Client: How does the starting nanobody sit on its target, the bacterial ribonuclease VapC?

Target: MSMVVDCSIVIRLLAARREDDLLRRRLARRVHAPALVDAEVSSVVRGLSITSKPGVRITPERAERMLVRYQALRITRHAMAPLQSRAYALRNNFTAYDAMYVALAEALDLPLLTDDAKFAKAVGHNARIIHYPRDE

Starting binder: QVQLVESGGGLVQPGGSLRLSCAASGRGVNKIVLNWVRQPPGKGLEWVSGINSNGKITTYADSVEGRFTIIRDNDKKMVYLQMTSLKTEDTAVYYCARTDRKKNKYYYEGQGTQVTVSS

Predicted structure:
Amino acid sequence: MSMVVDCSIVIRLLAARREDDLLRRRLARRVHAPALVDAEVSSVVRGLSITSKPGVRITPERAERMLVRYQALRITRHAMAPLQSRAYALRNNFTAYDAMYVALAEALDLPLLTDDAKFAKAVGHNARIIHYPRDE
Amino acid sequence: QVQLVESGGGLVQPGGSLRLSCAASGRGVNKIVLNWVRQPPGKGLEWVSGINSNGKITTYADSVEGRFTIIRDNDKKMVYLQMTSLKTEDTAVYYCARTDRKKNKYYYEGQGTQVTVSS
């Protein structure tokens, strides 16, 4: 059975670190995300390319390889318009961007896999949160 | 306990149309996500489409997007799969299923309904 993944998990798959080998095998099959994920991945790859933080900046060549790898991921993308009412109902607990992921996980009855503690800490929703790597 | 019974399969030519039905009964059936899954000959089970409890959110596998439509009528306790532009690779036994969160798999009880797309 599949999962909903957020941008944090997708970026881990693109970075291809050895510590995430089991994650990559676990997610070799199809995953789900709101279509918003495409913009968020683009934003993160951009940020990595232009950052001034020491040791963080990636080359344009690495960014291109990450985007090629992204195109190869088996992601079922979901339109966000049907999720708007539920995302709005979550407004006191999540940004609209984050609420799209939570609302989608609720609607599919699938877990949301994330490495971001904000999802694990949040209340007032019905999604099952898997907090990677802590929950494995 | 939710019971799910499929019907409406048949033999159809490529490019044809067919509508599958799922009769859903039992306590809480109107409160769960329901899915169509299929098993092609000699292959494992694959997810096709899903619909949330109130019918407002529909989801589709890439291979069927734009060709299949899942519909839910909670008053009649029915789920349908309207299939158009059928291809030979759509040949499979189709099952109506719910998720089993604890076992992380689809749960179905019906015998399924056979769809055969052939010239």

Consultant: Every structure and binding change here is a computational prediction, not an observation. Numbering is sequential along each chain, with no antibody scheme. Binder V33, T99 and R101 gather around target D109, and R101 also meets target R128. Binder W47 rests on target H32, I57 on L83 and A107, and T59 on H78 and L108. Binder D62 forms a salt bridge with target R30, while binder N104 and Y106 lie against target M1.

Client: What does N54D+K105E do? Binder N54 has no steady partner, and K105 only grazes target M1.

Consultant: Predicted affinity rises, and this mutant becomes the running best. D54 still has no partner and E105 still grazes M1, so direct contacts don't explain the gain. The more negative charge may help, but neither mutation can be credited alone.

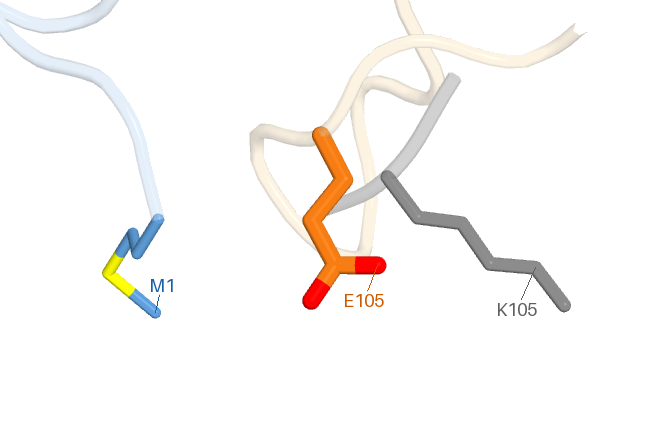
Binder K105E beside target M1, with the old side chain gray, the new one orange and the target blue. Throughout, dashed lines are the polar contacts of just the one model drawn; the description keeps to bonds found in a majority of the models.

Client: And adding K56L? That lysine makes no lasting contact with the target.

Consultant: The mutant ranks higher, so L56 is carried forward. The leucine makes no lasting contact either, which leaves the reason unclear.

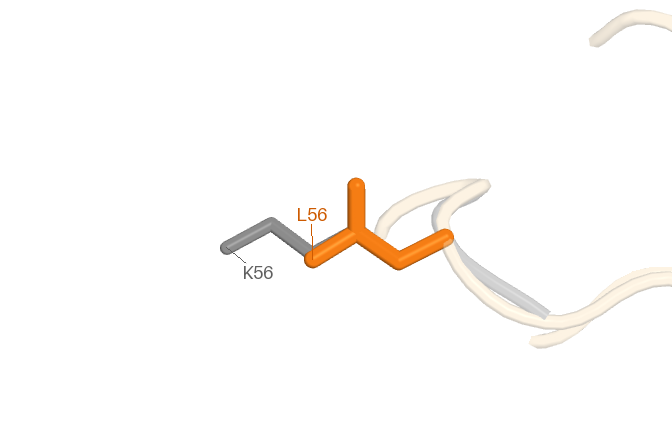
Binder K56L, with the old binder overlaid on the new pose and no target residue near enough to draw.

Client: What about V33T+I57L? In the running best, V33 lies against target L108 and D109, and I57 against target P82.

Consultant: The pair is predicted to impair binding and is dropped. The nanobody sits differently, with T33 hydrogen bonding to target D135 and L57 touching target L22, R26 and Y132. A new hydroxyl at 33 or altered branching at 57 may fit the original site less well.

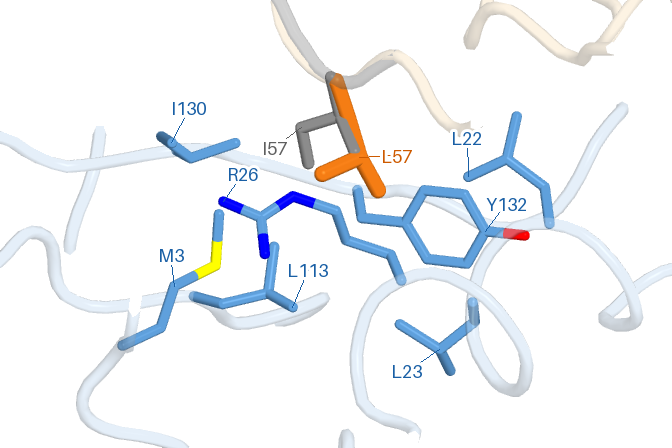
Binder I57L, with the old binder overlaid on the new pose, near target L22, R26 and Y132.

Client: Binder N52 just brushes target A107. How does N52E fare?

Consultant: Predicted affinity falls sharply, so N52 stays. No reliable pose emerges. Glutamate is longer and charged, and may be poorly tolerated near target E106 and D109, both acidic.

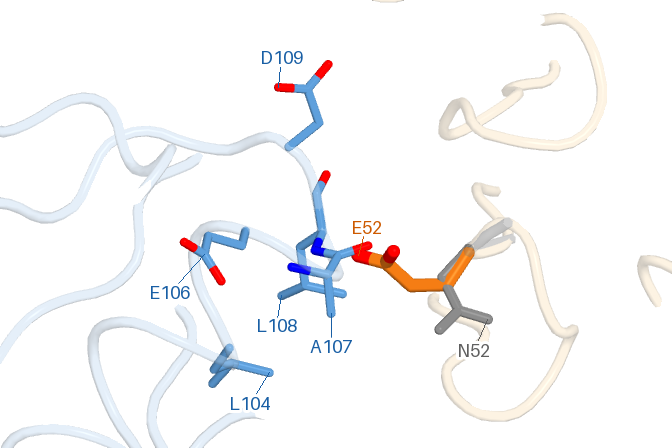
Binder N52E overlaid on the earlier pose, near target E106, A107 and D109.

Client: Suppose the same asparagine changes in N52I+N104I? Binder N104 hydrogen bonds to target R128.

Consultant: That ranks far below the running best, and its placement is uncertain. An isoleucine side chain cannot make the bond to R128, which may contribute, though the change at 52 could matter as much.

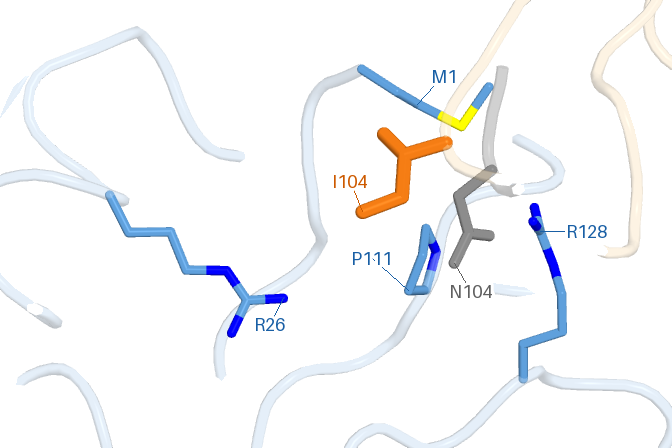
Binder N104I overlaid on the earlier pose, near target M1, P111 and R128.

Client: And N52I+Y106K, which also replaces the tyrosine resting on target M1?

Consultant: It is computed to be strongly unfavorable and is set aside, with no dependable pose. Lysine may be a poor substitute for a ring against methionine. Still, all three mutants that replace N52 rank far lower, suggesting that this small, neutral residue matters despite its light contact.

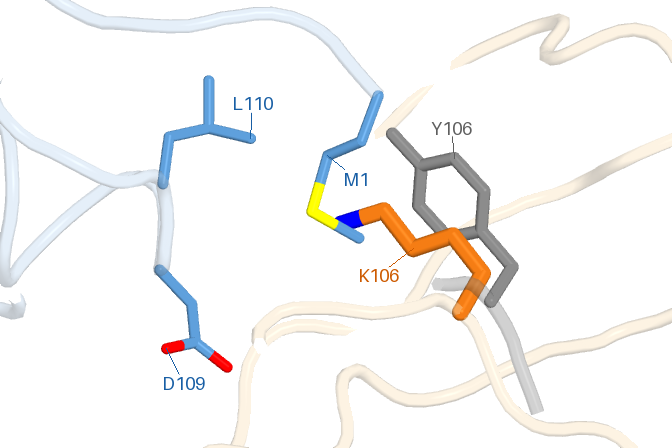
Binder Y106K overlaid on the earlier pose, near target M1, D109 and L110.

Client: What happens with L56N+T59L? Binder L56 has no steady partner, and T59 currently touches target H32.

Consultant: Predicted affinity rises, and both mutations join the running best. The pose shifts: L59 settles against target H78 and L108, and binder W47 gains contact with target H32, T76 and H78. Binder I57 leaves target P82, and binder D62 loses salt bridges to target R30 and R74. Leucine plausibly suits this partly hydrophobic patch better than threonine, with packing outweighing the lost ion pairs, although N56 may contribute too.

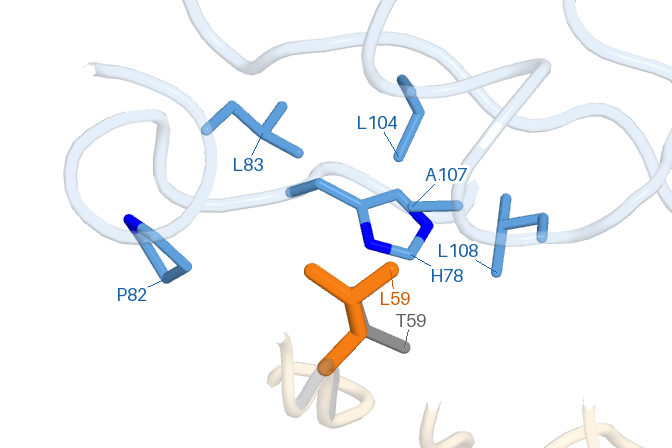
Binder T59L, with the old binder overlaid on the new pose, near target H78, L83 and L108.

Client: How about N104S+E105L? Binder N104 now touches target P111, hydrogen bonds to R128 and pairs backbone to backbone with S2. Binder E105 skims target M1.

Consultant: This mutant ranks far lower and is not kept. It cannot be placed with confidence. Serine may be too short to reproduce the asparagine's contacts, and removing the charge at 105 could add to the cost.

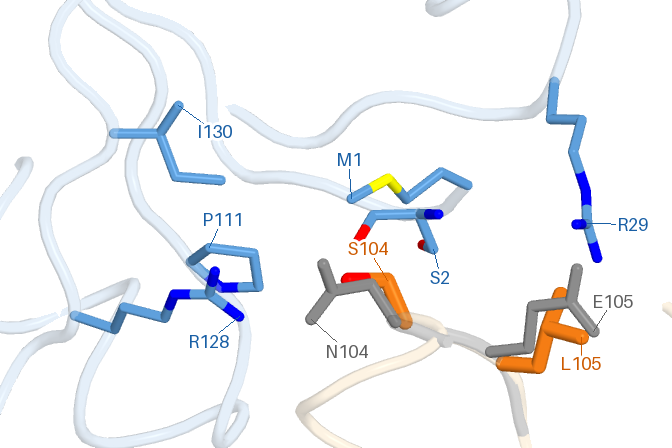
Binder N104S+E105L near target M1, S2, P111 and R128.

Client: And V33P+L59T? V33 sits against target L108 and D109, and L59 against target H78 and L108.

Consultant: Predicted affinity falls steeply, leaving the running best unchanged. P33 keeps the valine's partners, but T59 touches target H32 and H78 in a shifted pose. Binder W47 loses target H32, T76 and H78, while binder I57, D62 and T99 gain target P82, R30 and M1, respectively. This looks like the earlier shift in reverse, though proline may also strain the backbone.

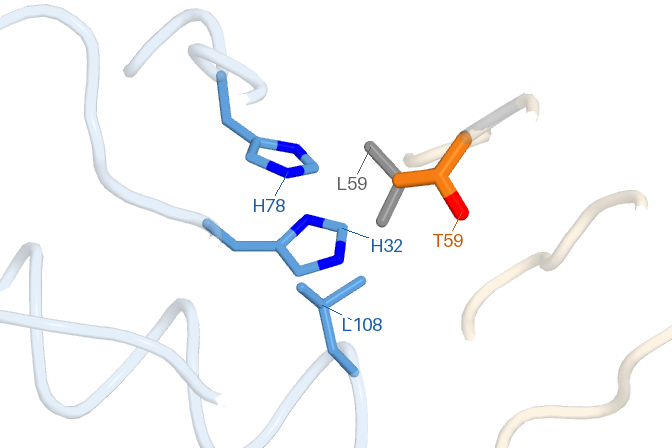
Binder L59T, with the old binder overlaid on the new pose, near target H32, H78 and L108.

Client: What of T99Y+R101I? T99 hydrogen bonds to the side chain and backbone of target D109. R101 forms a salt bridge with D109 and lies along target R128, making a backbone hydrogen bond despite their like charges.

Consultant: The pair is predicted to impair binding severely and is discarded. No clear pose results. Isoleucine cannot pair with the aspartate, and tyrosine is probably too bulky to bond as threonine does, so D109 likely loses its polar partners.

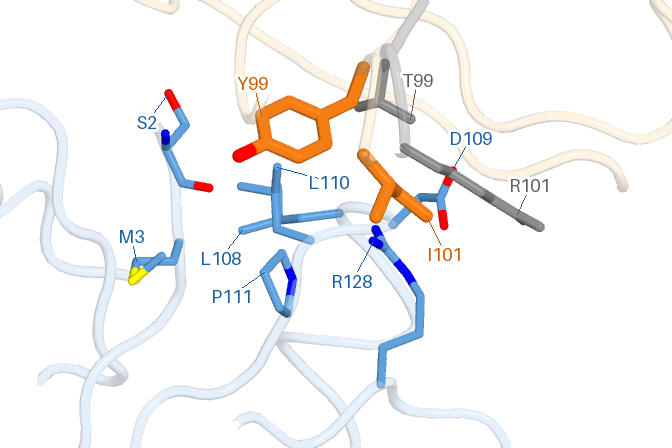
Binder T99Y+R101I overlaid on the earlier pose, near target D109, P111 and R128.

Client: Binder V33 and L59 both touch target L108. What does V33S+L59T give?

Consultant: A much lower rank, so both original residues stay. The pose is unresolved, but two smaller, more polar side chains would presumably cover that leucine poorly.

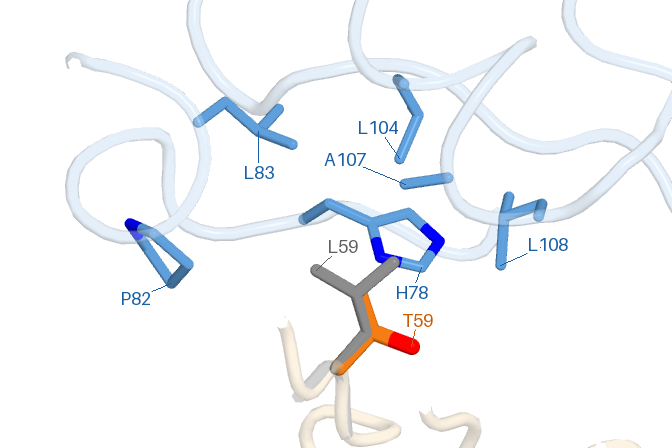
Binder L59T overlaid on the earlier pose, near target H78, L83 and L108.

Client: And L59T+R101K, changing the leucine on target H78 and L108 and the arginine on target D109 and R128?

Consultant: It is computed to be highly unfavorable and is dropped. K101 keeps the salt bridge to D109 but loses R128, and T59 touches only target H32. The pose shifts, and binder W47 again loses target H32, T76 and H78. Binder I57 regains target P82 and binder D62 its salt bridges, apparently without making up the difference.

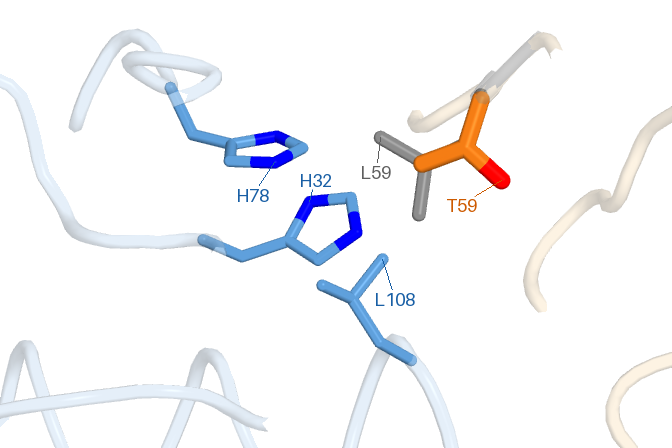
Binder L59T near target H32, H78 and L108, with the old binder overlaid on the new pose.

Client: With those same contacts at stake, what about L59T+R101Y?

Consultant: Predicted affinity falls a long way, and the running best stands. There is no trustworthy pose to inspect. Tyrosine offers target D109 no positive charge, which may compound the loss of the leucine.

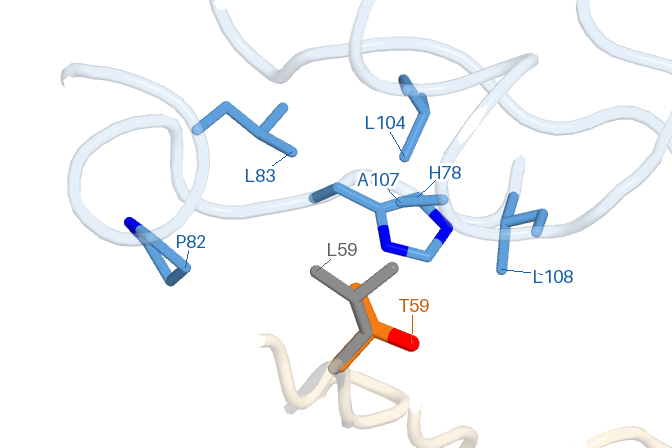
Binder L59T overlaid on the earlier pose, beside target H78, A107 and L108.

Client: How does I57L+R101K compare? I57 rests on target A107, and R101 engages target D109 and R128.

Consultant: It ranks lower and is not adopted. L57 touches target P82 as well as A107. K101 keeps the salt bridge and still lies against R128, but lacks the backbone hydrogen bond. Binder E46 gains a salt bridge to target R30, while binder L59 loses target H78. Charge alone may not replace arginine, though the two mutations' effects cannot be separated.

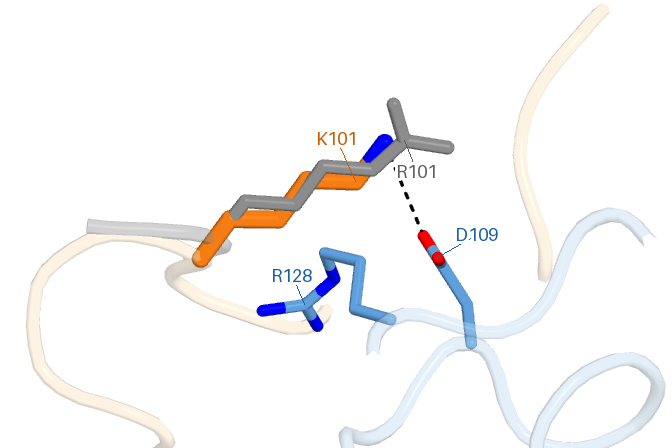
Binder R101K beside target D109 and R128.

Client: And I57W alone, at that contact with target A107?

Consultant: It is predicted to impair binding greatly, so I57 stays. No convincing pose forms, perhaps because tryptophan is too large for the space beside the target's helices.

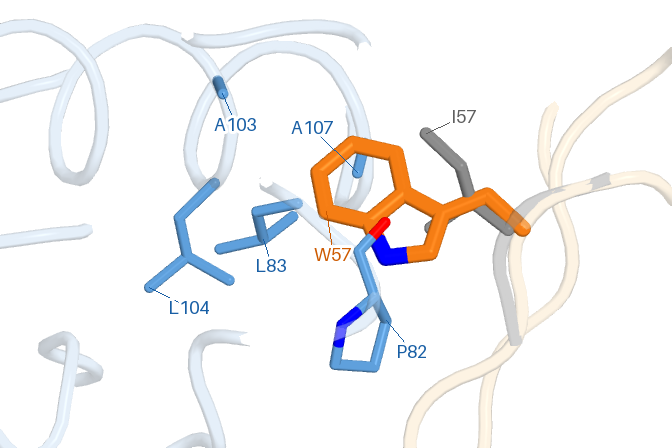
Binder I57W overlaid on the earlier pose, near target P82, L83 and A107.

Client: Which design ranks highest overall?

Consultant: The one carrying N54D+K56N+T59L+K105E. It ranks far above the start, and its interface is predicted with confidence.

Final binder: QVQLVESGGGLVQPGGSLRLSCAASGRGVNKIVLNWVRQPPGKGLEWVSGINSDGNITLYADSVEGRFTIIRDNDKKMVYLQMTSLKTEDTAVYYCARTDRKKNEYYYEGQGTQVTVSS

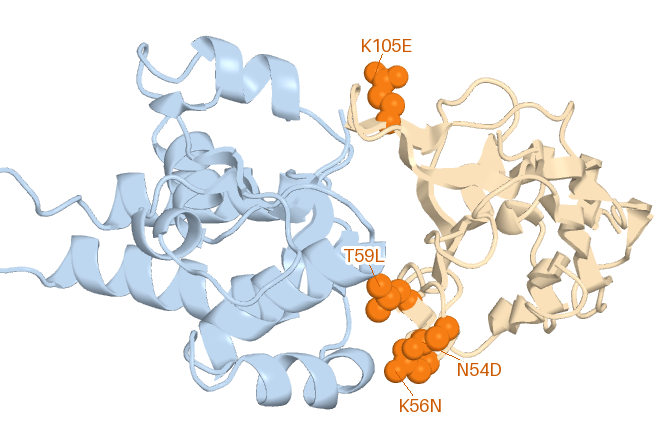
The final complex, with the target pale blue, the binder pale orange and the side chains of N54D+K56N+T59L+K105E as orange spheres.

Client: So what does this target want from a binder?

Consultant: The predictions favor hydrophobic packing beside a polar anchor. The packing comes from binder V33 on target L108 and D109, I57 on A107, L59 on H78 and L108, and aromatic W47 across H32, T76, H78 and L108. The anchor is target D109, held by a small hydroxyl side chain at binder 99 and arginine at 101, with binder N104 linking target S2, P111 and R128. They also favor keeping binder N52, and the acidic pair at 54 and 105, though contacts explain these poorly.

They disfavor glutamate at 52 and tryptophan at 57, each on its own. Paired mutations add less certain warnings against polar residues or proline at 33, threonine at 59, and replacing binder T99, R101, N104 or Y106.